Target, a bacterial NAD(P)H-dependent oxidoreductase: MIKILAISGSLRKNSYNSALLRAMIKLAPENVSVEFFEGLGELPLFNPDSEELEIPSVIHFRNQLASHDGIVIASPEYAHGVTGAMKNALDWVVGSGELVYKPVAVINAAPHATYAYASIIETLRVMTADIDPVASKVLPSAGQKLSTDEIYTHKEISNALRSTLVSLAQTIRSRDAATSSEKNASWNLF

Starting design, a 63-residue minibinder: MDYEEVMALSPEDQRRAMQDIHVEYIALRRQGKLTHRQERRYRHLKRIVFLYLLGEPPSSLDQ

The site on the target includes an acidic stretch (Asp49, Glu51, Glu52), a loop running from Val94 to Tyr101, and a helix end bearing Arg125, Val126 and Met127. The binder meets it mainly through its second and third helices. Every structure and effect reported here comes from computational prediction rather than measurement. Each variant is built on and compared with the incumbent, the best design up to that point.

## Variant 1: position 59

Relative to the starting design, serine 59 to alanine seems to leave predicted complex formation unaffected. This binder loop residue loses its hydrogen bond to target Asp49 but still rests against it, suggesting that the bond contributes little. Serine is retained.

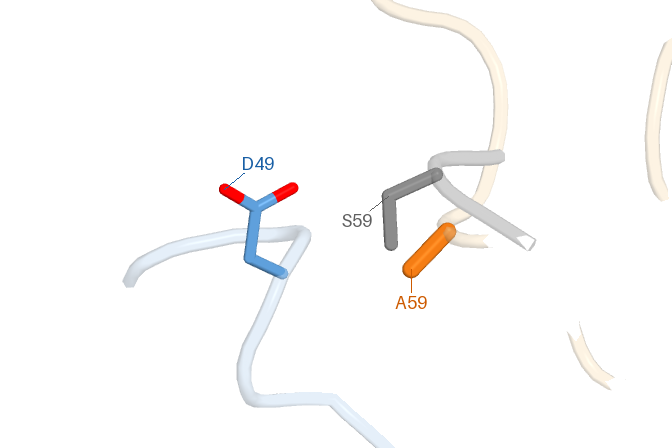
Serine 59 to alanine beside target Asp49, with the old side chain gray, the new one orange and target residues blue. Throughout, dashed lines are the polar contacts of just the one model drawn; some don't hold up in repeat predictions, and the text doesn't count them.

## Variant 2: positions 29 and 50

Arginine 29 to asparagine with phenylalanine 50 to glutamine weakens predicted affinity. In the incumbent, binder Arg29 forms a salt bridge with target Glu51 and a hydrogen bond to the Gly95 backbone, while binder Phe50 lies against Glu51. The variant cannot be placed reliably, so lost charge and lost aromatic surface are both possible causes.

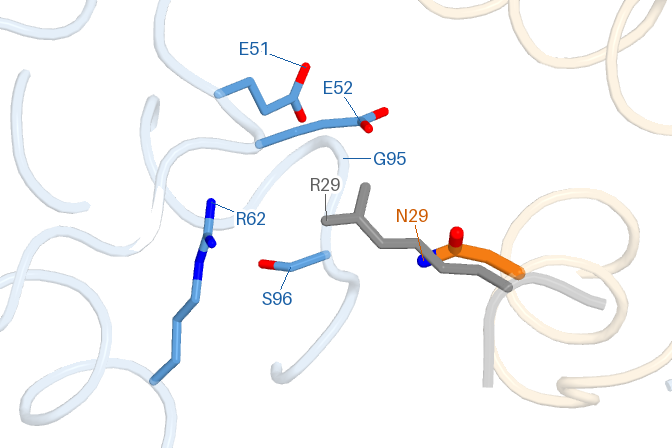
Arginine 29 to asparagine near target Glu51, Arg62, Gly95 and Ser96.

## Variant 3: positions 30 and 53

With arginine 30 to asparagine and leucine 53 to aspartate, the modelled interaction loses strength, and no dependable pose emerges. Binder Arg30 originally bonds to target Glu98 and the Ser96 backbone, and binder Leu53 covers target Val94 and Val126. Asparagine has less reach and a carboxylate suits valines poorly, so either substitution could be responsible.

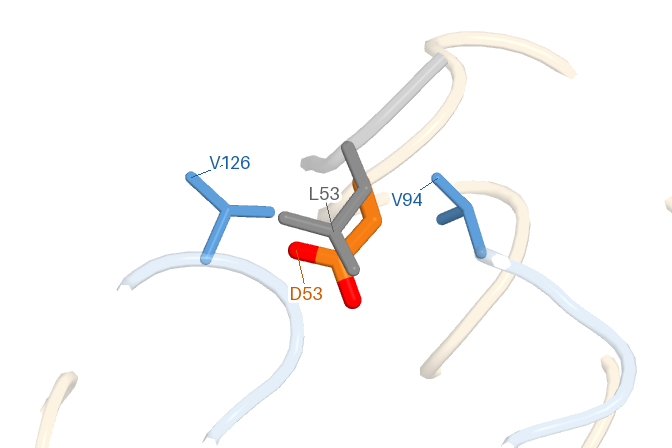
Leucine 53 to aspartate beside target Val94 and Val126.

## Variant 4: positions 29 and 53

Arginine 29 to aspartate with leucine 53 to alanine gives a probable loss in computed affinity. The pose is again uncertain. Aspartate would bring negative charge toward target Glu51, and alanine would cover less of the target's valines, but their effects cannot be separated.

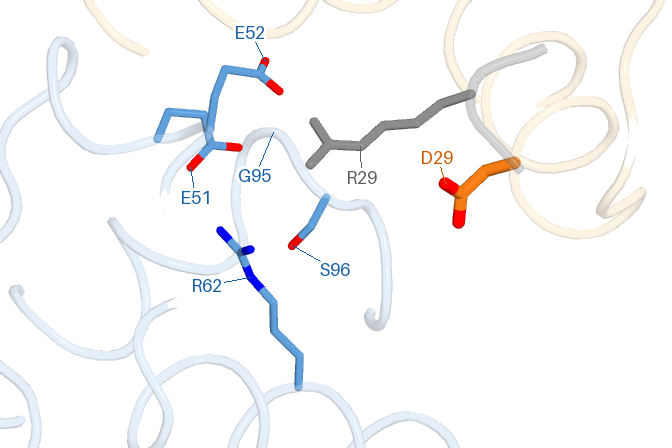
Arginine 29 to aspartate near target Glu51, Glu52, Arg62 and Gly95.

## Variant 5: positions 15 and 46

Arginine 15 to methionine with lysine 46 to arginine appears to leave predicted complex formation unchanged. Binder Met15 removes a like-charge pairing with target Arg125 and extends its packing to Val126. Binder Arg46 forms salt bridges to target Glu51 and Glu52, where lysine reaches only Glu52. These attractive contacts bring no net benefit, and the starting design remains the incumbent.

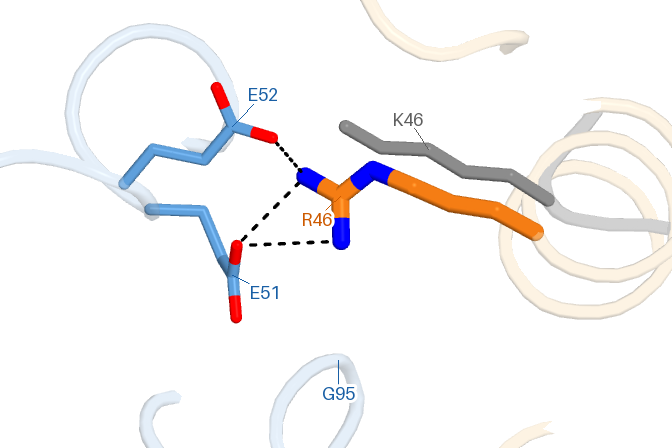
Lysine 46 to arginine near target Glu51, Glu52 and Gly95.

## Variant 6: positions 23 and 54

Valine 23 to isoleucine with leucine 54 to alanine lowers predicted affinity and leaves the pose unresolved. In the incumbent, binder Val23 touches target Tyr101, and binder Leu54 sits on target Phe46 and Val94. Lost hydrophobic coverage at 54 is a plausible cause, although crowding by isoleucine cannot be excluded.

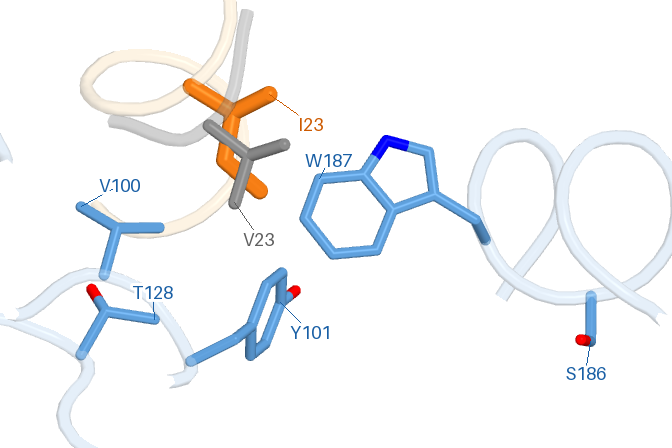
Valine 23 to isoleucine near target Val100, Tyr101 and Thr128.

## Variant 7: positions 27 and 54

With alanine 27 to methionine and leucine 54 to phenylalanine, the modelled interaction gains strength. Binder Met27 reaches target Phe190, where alanine makes no lasting contact. Binder Phe54 keeps target Phe46 and Val94 and adds Pro48, which binder Phe50 now also touches. Broader nonpolar coverage probably outweighs hydrogen bonds lost by binder His22 and Tyr25. Neither substitution is tested alone, and both enter the new incumbent.

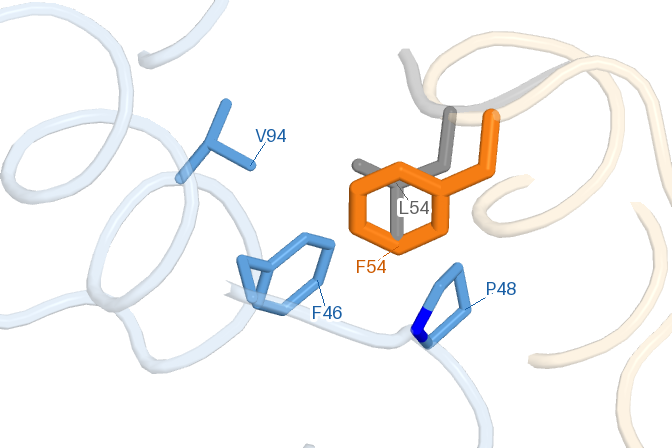
Leucine 54 to phenylalanine against target Phe46, Pro48 and Val94.

## Variant 8: positions 46 and 54

Lysine 46 to proline with phenylalanine 54 to leucine probably costs computed affinity. The binder adopts a different pose, in which its Leu54 only grazes target Val94 and its salt bridge from position 46 to target Glu52 is gone. Proline may also distort the third helix, so the loss cannot be assigned to the smaller side chain at 54.

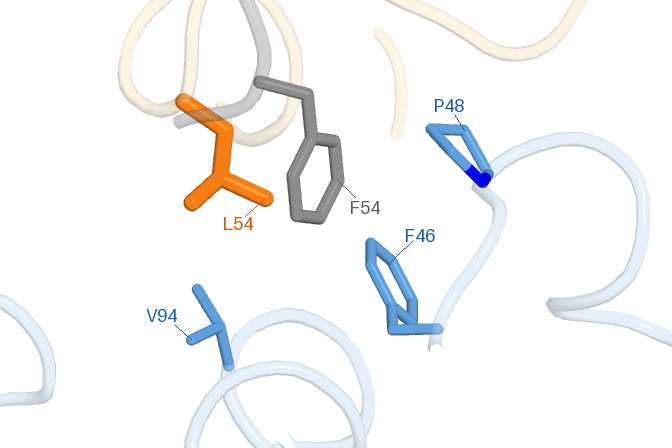
Phenylalanine 54 to leucine near target Phe46, Pro48 and Val94.

## Variant 9: position 29

Relative to the incumbent, arginine 29 to lysine seems to disfavor predicted complex formation. Lysine preserves the bonds to target Glu51 and the Gly95 backbone and avoids the like charge of target Arg62, but no longer packs against Ser96. Positive charge alone appears insufficient, and arginine's broad, flat end may fit this loop better.

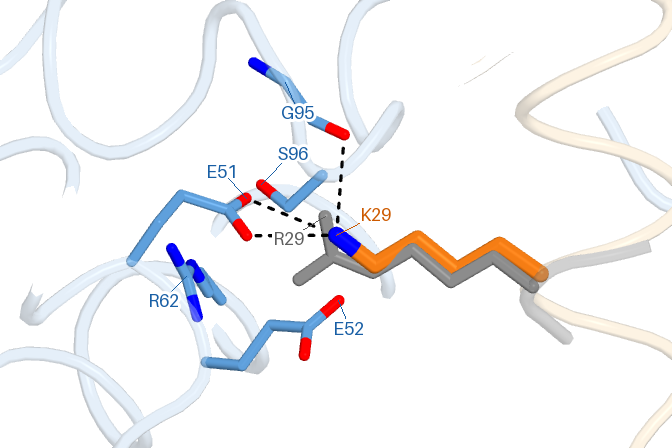
Arginine 29 to lysine near target Glu51, Arg62, Gly95 and Ser96.

## Variant 10: positions 30 and 52

Arginine 30 to glutamate with tyrosine 52 to histidine sharply weakens predicted affinity, and the binder has no reliable placement. In the incumbent, binder Arg30 donates hydrogen bonds to the backbone of target Ser96 and Gly97. Glutamate cannot do so and may be repelled by target Glu98. Binder Tyr52 has no stable target contact here, but its replacement could still contribute.

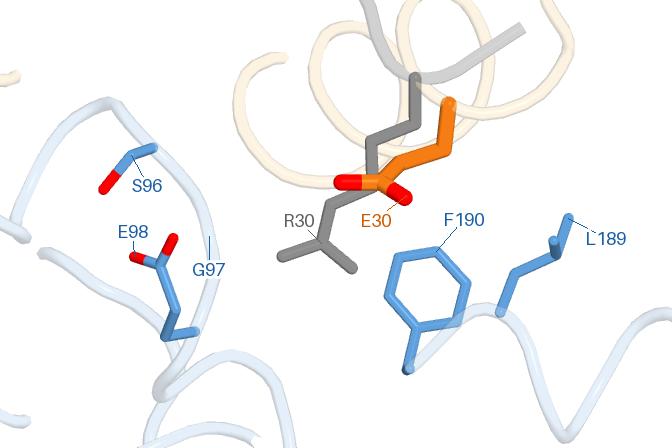
Arginine 30 to glutamate near target Ser96, Gly97 and Glu98, with the variant laid onto the earlier design's pose.

## Variant 11: position 19

With glutamine 19 to methionine, the modelled interaction loses strength. Binder Gln19 lies against target Thr128, whereas methionine merely brushes target Arg125. The pose shifts, separating binder Met27 from target Phe190 and breaking the bond from binder Arg30 to the target's Ser96 backbone. Glutamine may help hold the second helix in register.

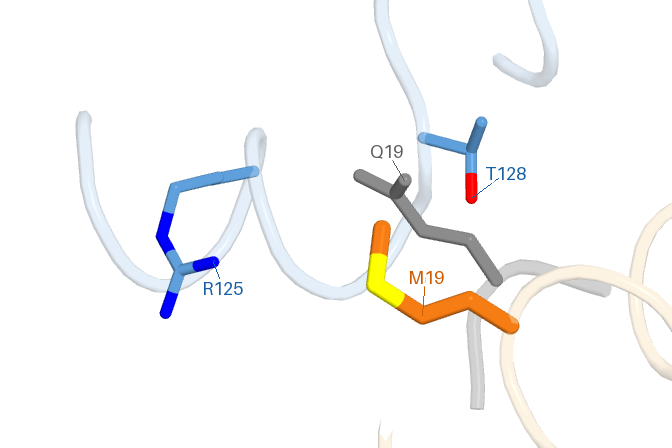
Glutamine 19 to methionine near target Arg125 and Thr128.

## Variant 12: position 15

Arginine 15 to isoleucine gives a probable gain in computed affinity. Isoleucine still packs against target Arg125, without the like charge. Nearby, binder Met18 meets target Val126 and binder Gln19 bonds to the Arg125 backbone, although binder Met27 and Arg29 lose contacts. Because methionine at 15 brings no gain in variant 5, local fit may matter more than charge removal. This variant becomes the incumbent.

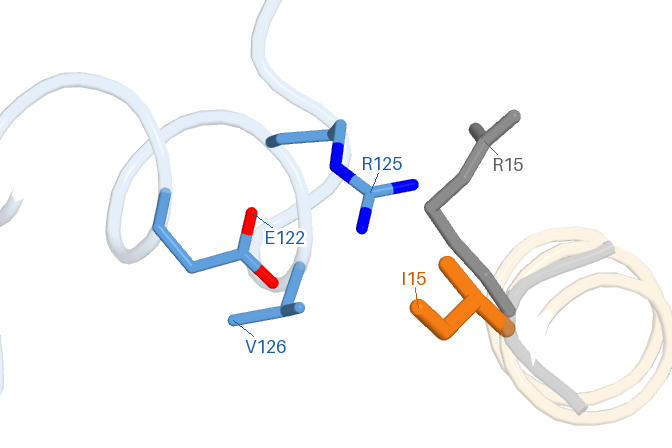
Arginine 15 to isoleucine beside target Glu122, Arg125 and Val126.

## Variant 13: position 22

Histidine 22 to tyrosine seems to disfavor predicted complex formation strongly. Tyrosine keeps the hydrogen bond to the target's Val94 backbone and adds packing on Val94 and Thr128, but loses histidine's bond to Thr128. Salt bridges from binder Glu12 to target Arg125 and from binder Lys46 to target Glu51 also disappear. The larger ring may fit poorly among its present neighbors, though the contacts do not account for so large a loss.

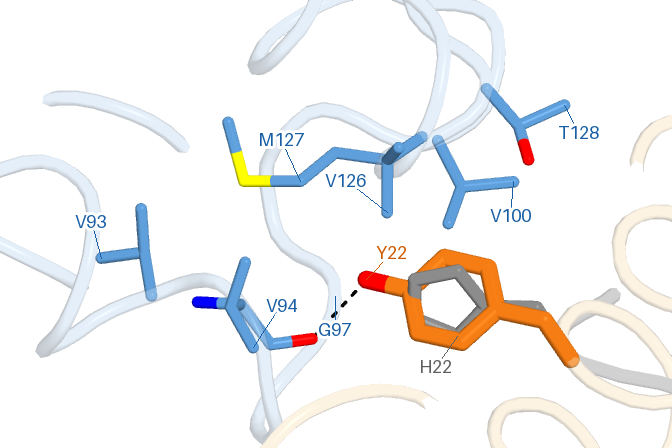
Histidine 22 to tyrosine among target Val94, Val100, Met127 and Thr128.

## Variant 14: position 38

Glutamine 38 to glutamate greatly reduces predicted affinity. Neither side chain makes a persistent target contact from this position in the third helix. Elsewhere, binder Met18, Tyr25 and Lys46 lose contacts while binder Arg29 and Leu53 gain some. These mixed changes leave the result unexplained.

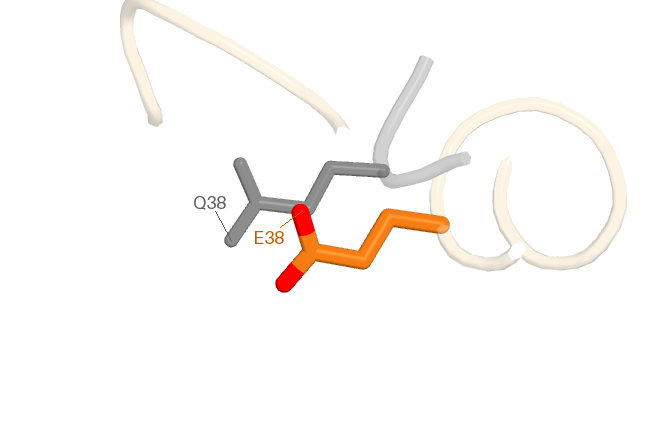
Glutamine 38 to glutamate, with no target residue close enough to be drawn.

## Variant 15: positions 42 and 60

With tyrosine 42 to histidine and serine 60 to leucine, the modelled interaction loses a great deal of strength. Neither binder position, in the third helix and the following loop respectively, steadily engages the target before or after. An indirect effect on the binder's shape is possible, but the contacts establish no cause.

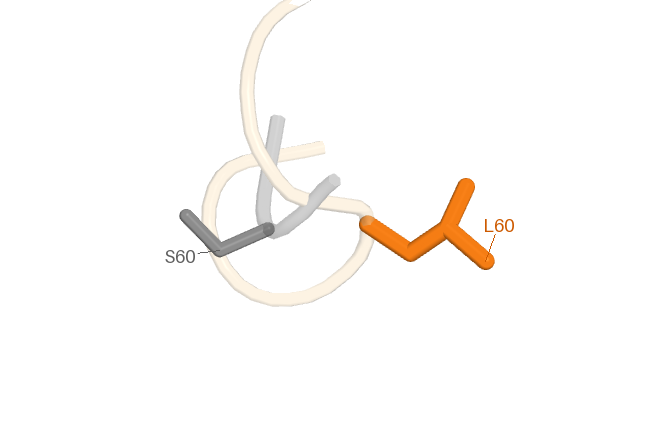
Serine 60 to leucine, with the old binder laid onto the new pose and no target residue close enough to be drawn.

## Variant 16: positions 22 and 53

Histidine 22 to tyrosine with leucine 53 to phenylalanine probably raises computed affinity. Binder Phe53 spans target Val94, Val126 and Met127, where leucine touches only Val126. Binder Tyr22 also packs on Val94 and Met127 and keeps the Val94 backbone bond. Since tyrosine alone is strongly unfavorable, Phe53 makes the difference, perhaps by completing a shared hydrophobic cluster. Phenylalanine is untested alone, and both substitutions pass into the new incumbent.

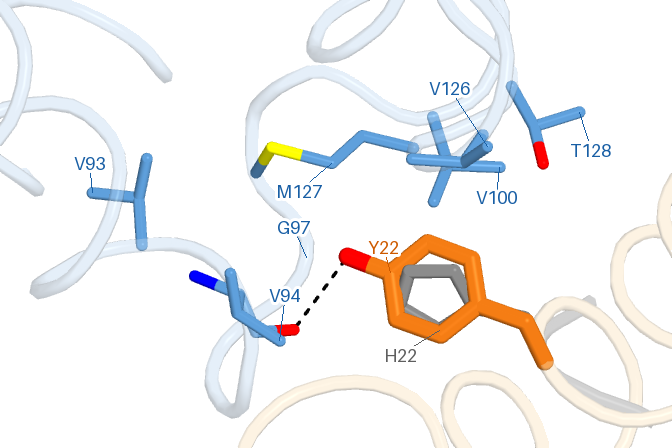
Histidine 22 to tyrosine near target Val94, Val100, Val126 and Met127.

## Variant 17: positions 15 and 20

Isoleucine 15 to arginine with aspartate 20 to glutamate seems to leave predicted complex formation unaffected. Binder position 15 loses its packing on target Arg125, while position 20 stays clear of the target. Binder Gln19 also loses its bond to the Arg125 backbone, suggesting that this edge now contributes little. The incumbent stands.

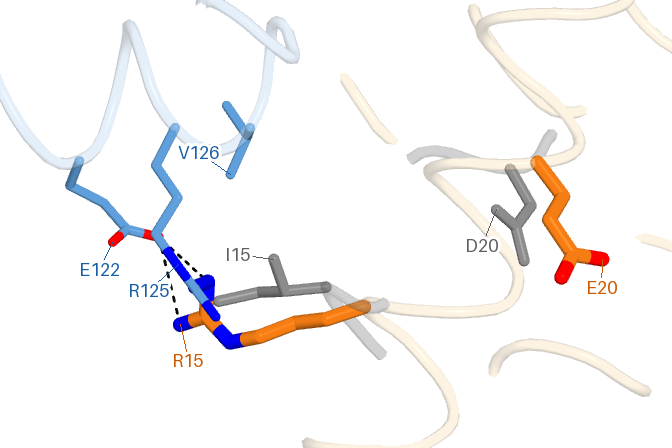
Isoleucine 15 to arginine and aspartate 20 to glutamate, shown with target Glu122, Arg125 and Val126.

## Variant 18: positions 12 and 15

Glutamate 12 to aspartate with isoleucine 15 to arginine leaves predicted affinity about as it is. Binder Arg15 packs against target Arg125 as isoleucine does, and neither acid at 12 holds a target contact. The earlier advantage of isoleucine therefore appears to depend on context. Neither substitution is carried forward.

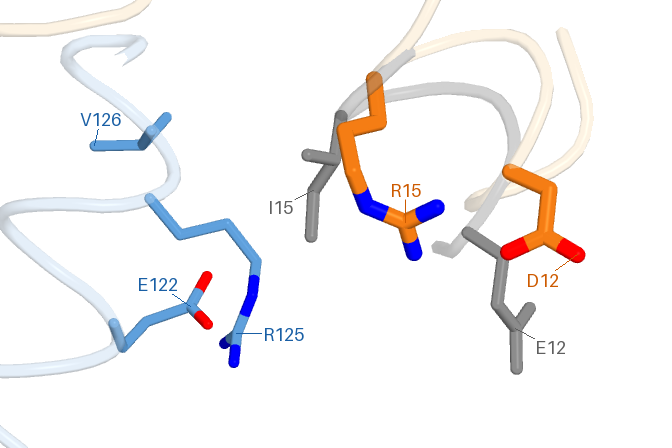
Isoleucine 15 to arginine and glutamate 12 to aspartate, shown with target Glu122, Arg125 and Val126.

## Final design and target preferences

Variant 16 is the best design overall, with a confidently modelled interface and far better predicted binding than the start. It carries the substituted residues Ile15, Tyr22, Met27, Phe53 and Phe54.

Final sequence: MDYEEVMALSPEDQIRAMQDIYVEYIMLRRQGKLTHRQERRYRHLKRIVFLYFFGEPPSSLDQ

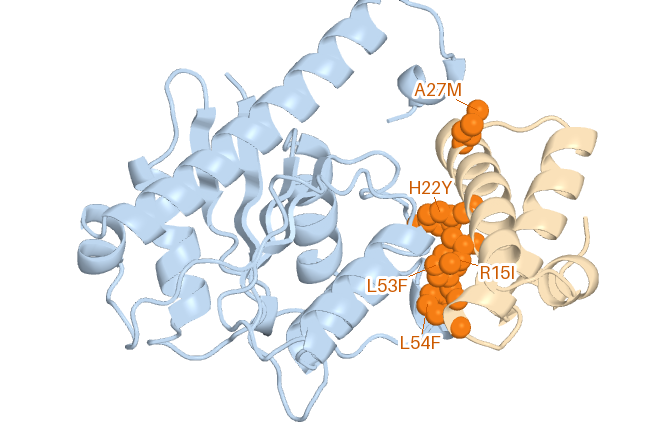
The whole final complex, with the target pale blue, the binder pale orange and side chains that differ from the start as orange spheres.

The predictions favor broad hydrophobic coverage around target Val94. Binder Phe54 extends it toward target Phe46 and Pro48, while binder Phe53 and Tyr22 extend it toward target Met127. Tyrosine at 22 is favored only alongside Phe53. Binder Met27, introduced with Phe54, covers target Leu189 and Phe190.

The predictions also favor arginines at binder positions 29 and 30, donating hydrogen bonds to the target backbone from Gly95 to Gly97, with Arg29 also pairing with target Glu51. Glutamine is preferred to methionine at binder position 19, and positive charge at 46 suits target Glu52. Position 15 accommodates isoleucine or arginine in the final setting, and the hydrogen bond from 59 appears dispensable.

Predicted binding falls with lysine at 29 and in paired substitutions that put asparagine or an acid at 29 or 30, alanine or aspartate at 53, alanine at 54, or proline at 46. Positions away from the interface also call for caution, since glutamate at 38 and the pairing of His42 with Leu60 are both strongly disfavored.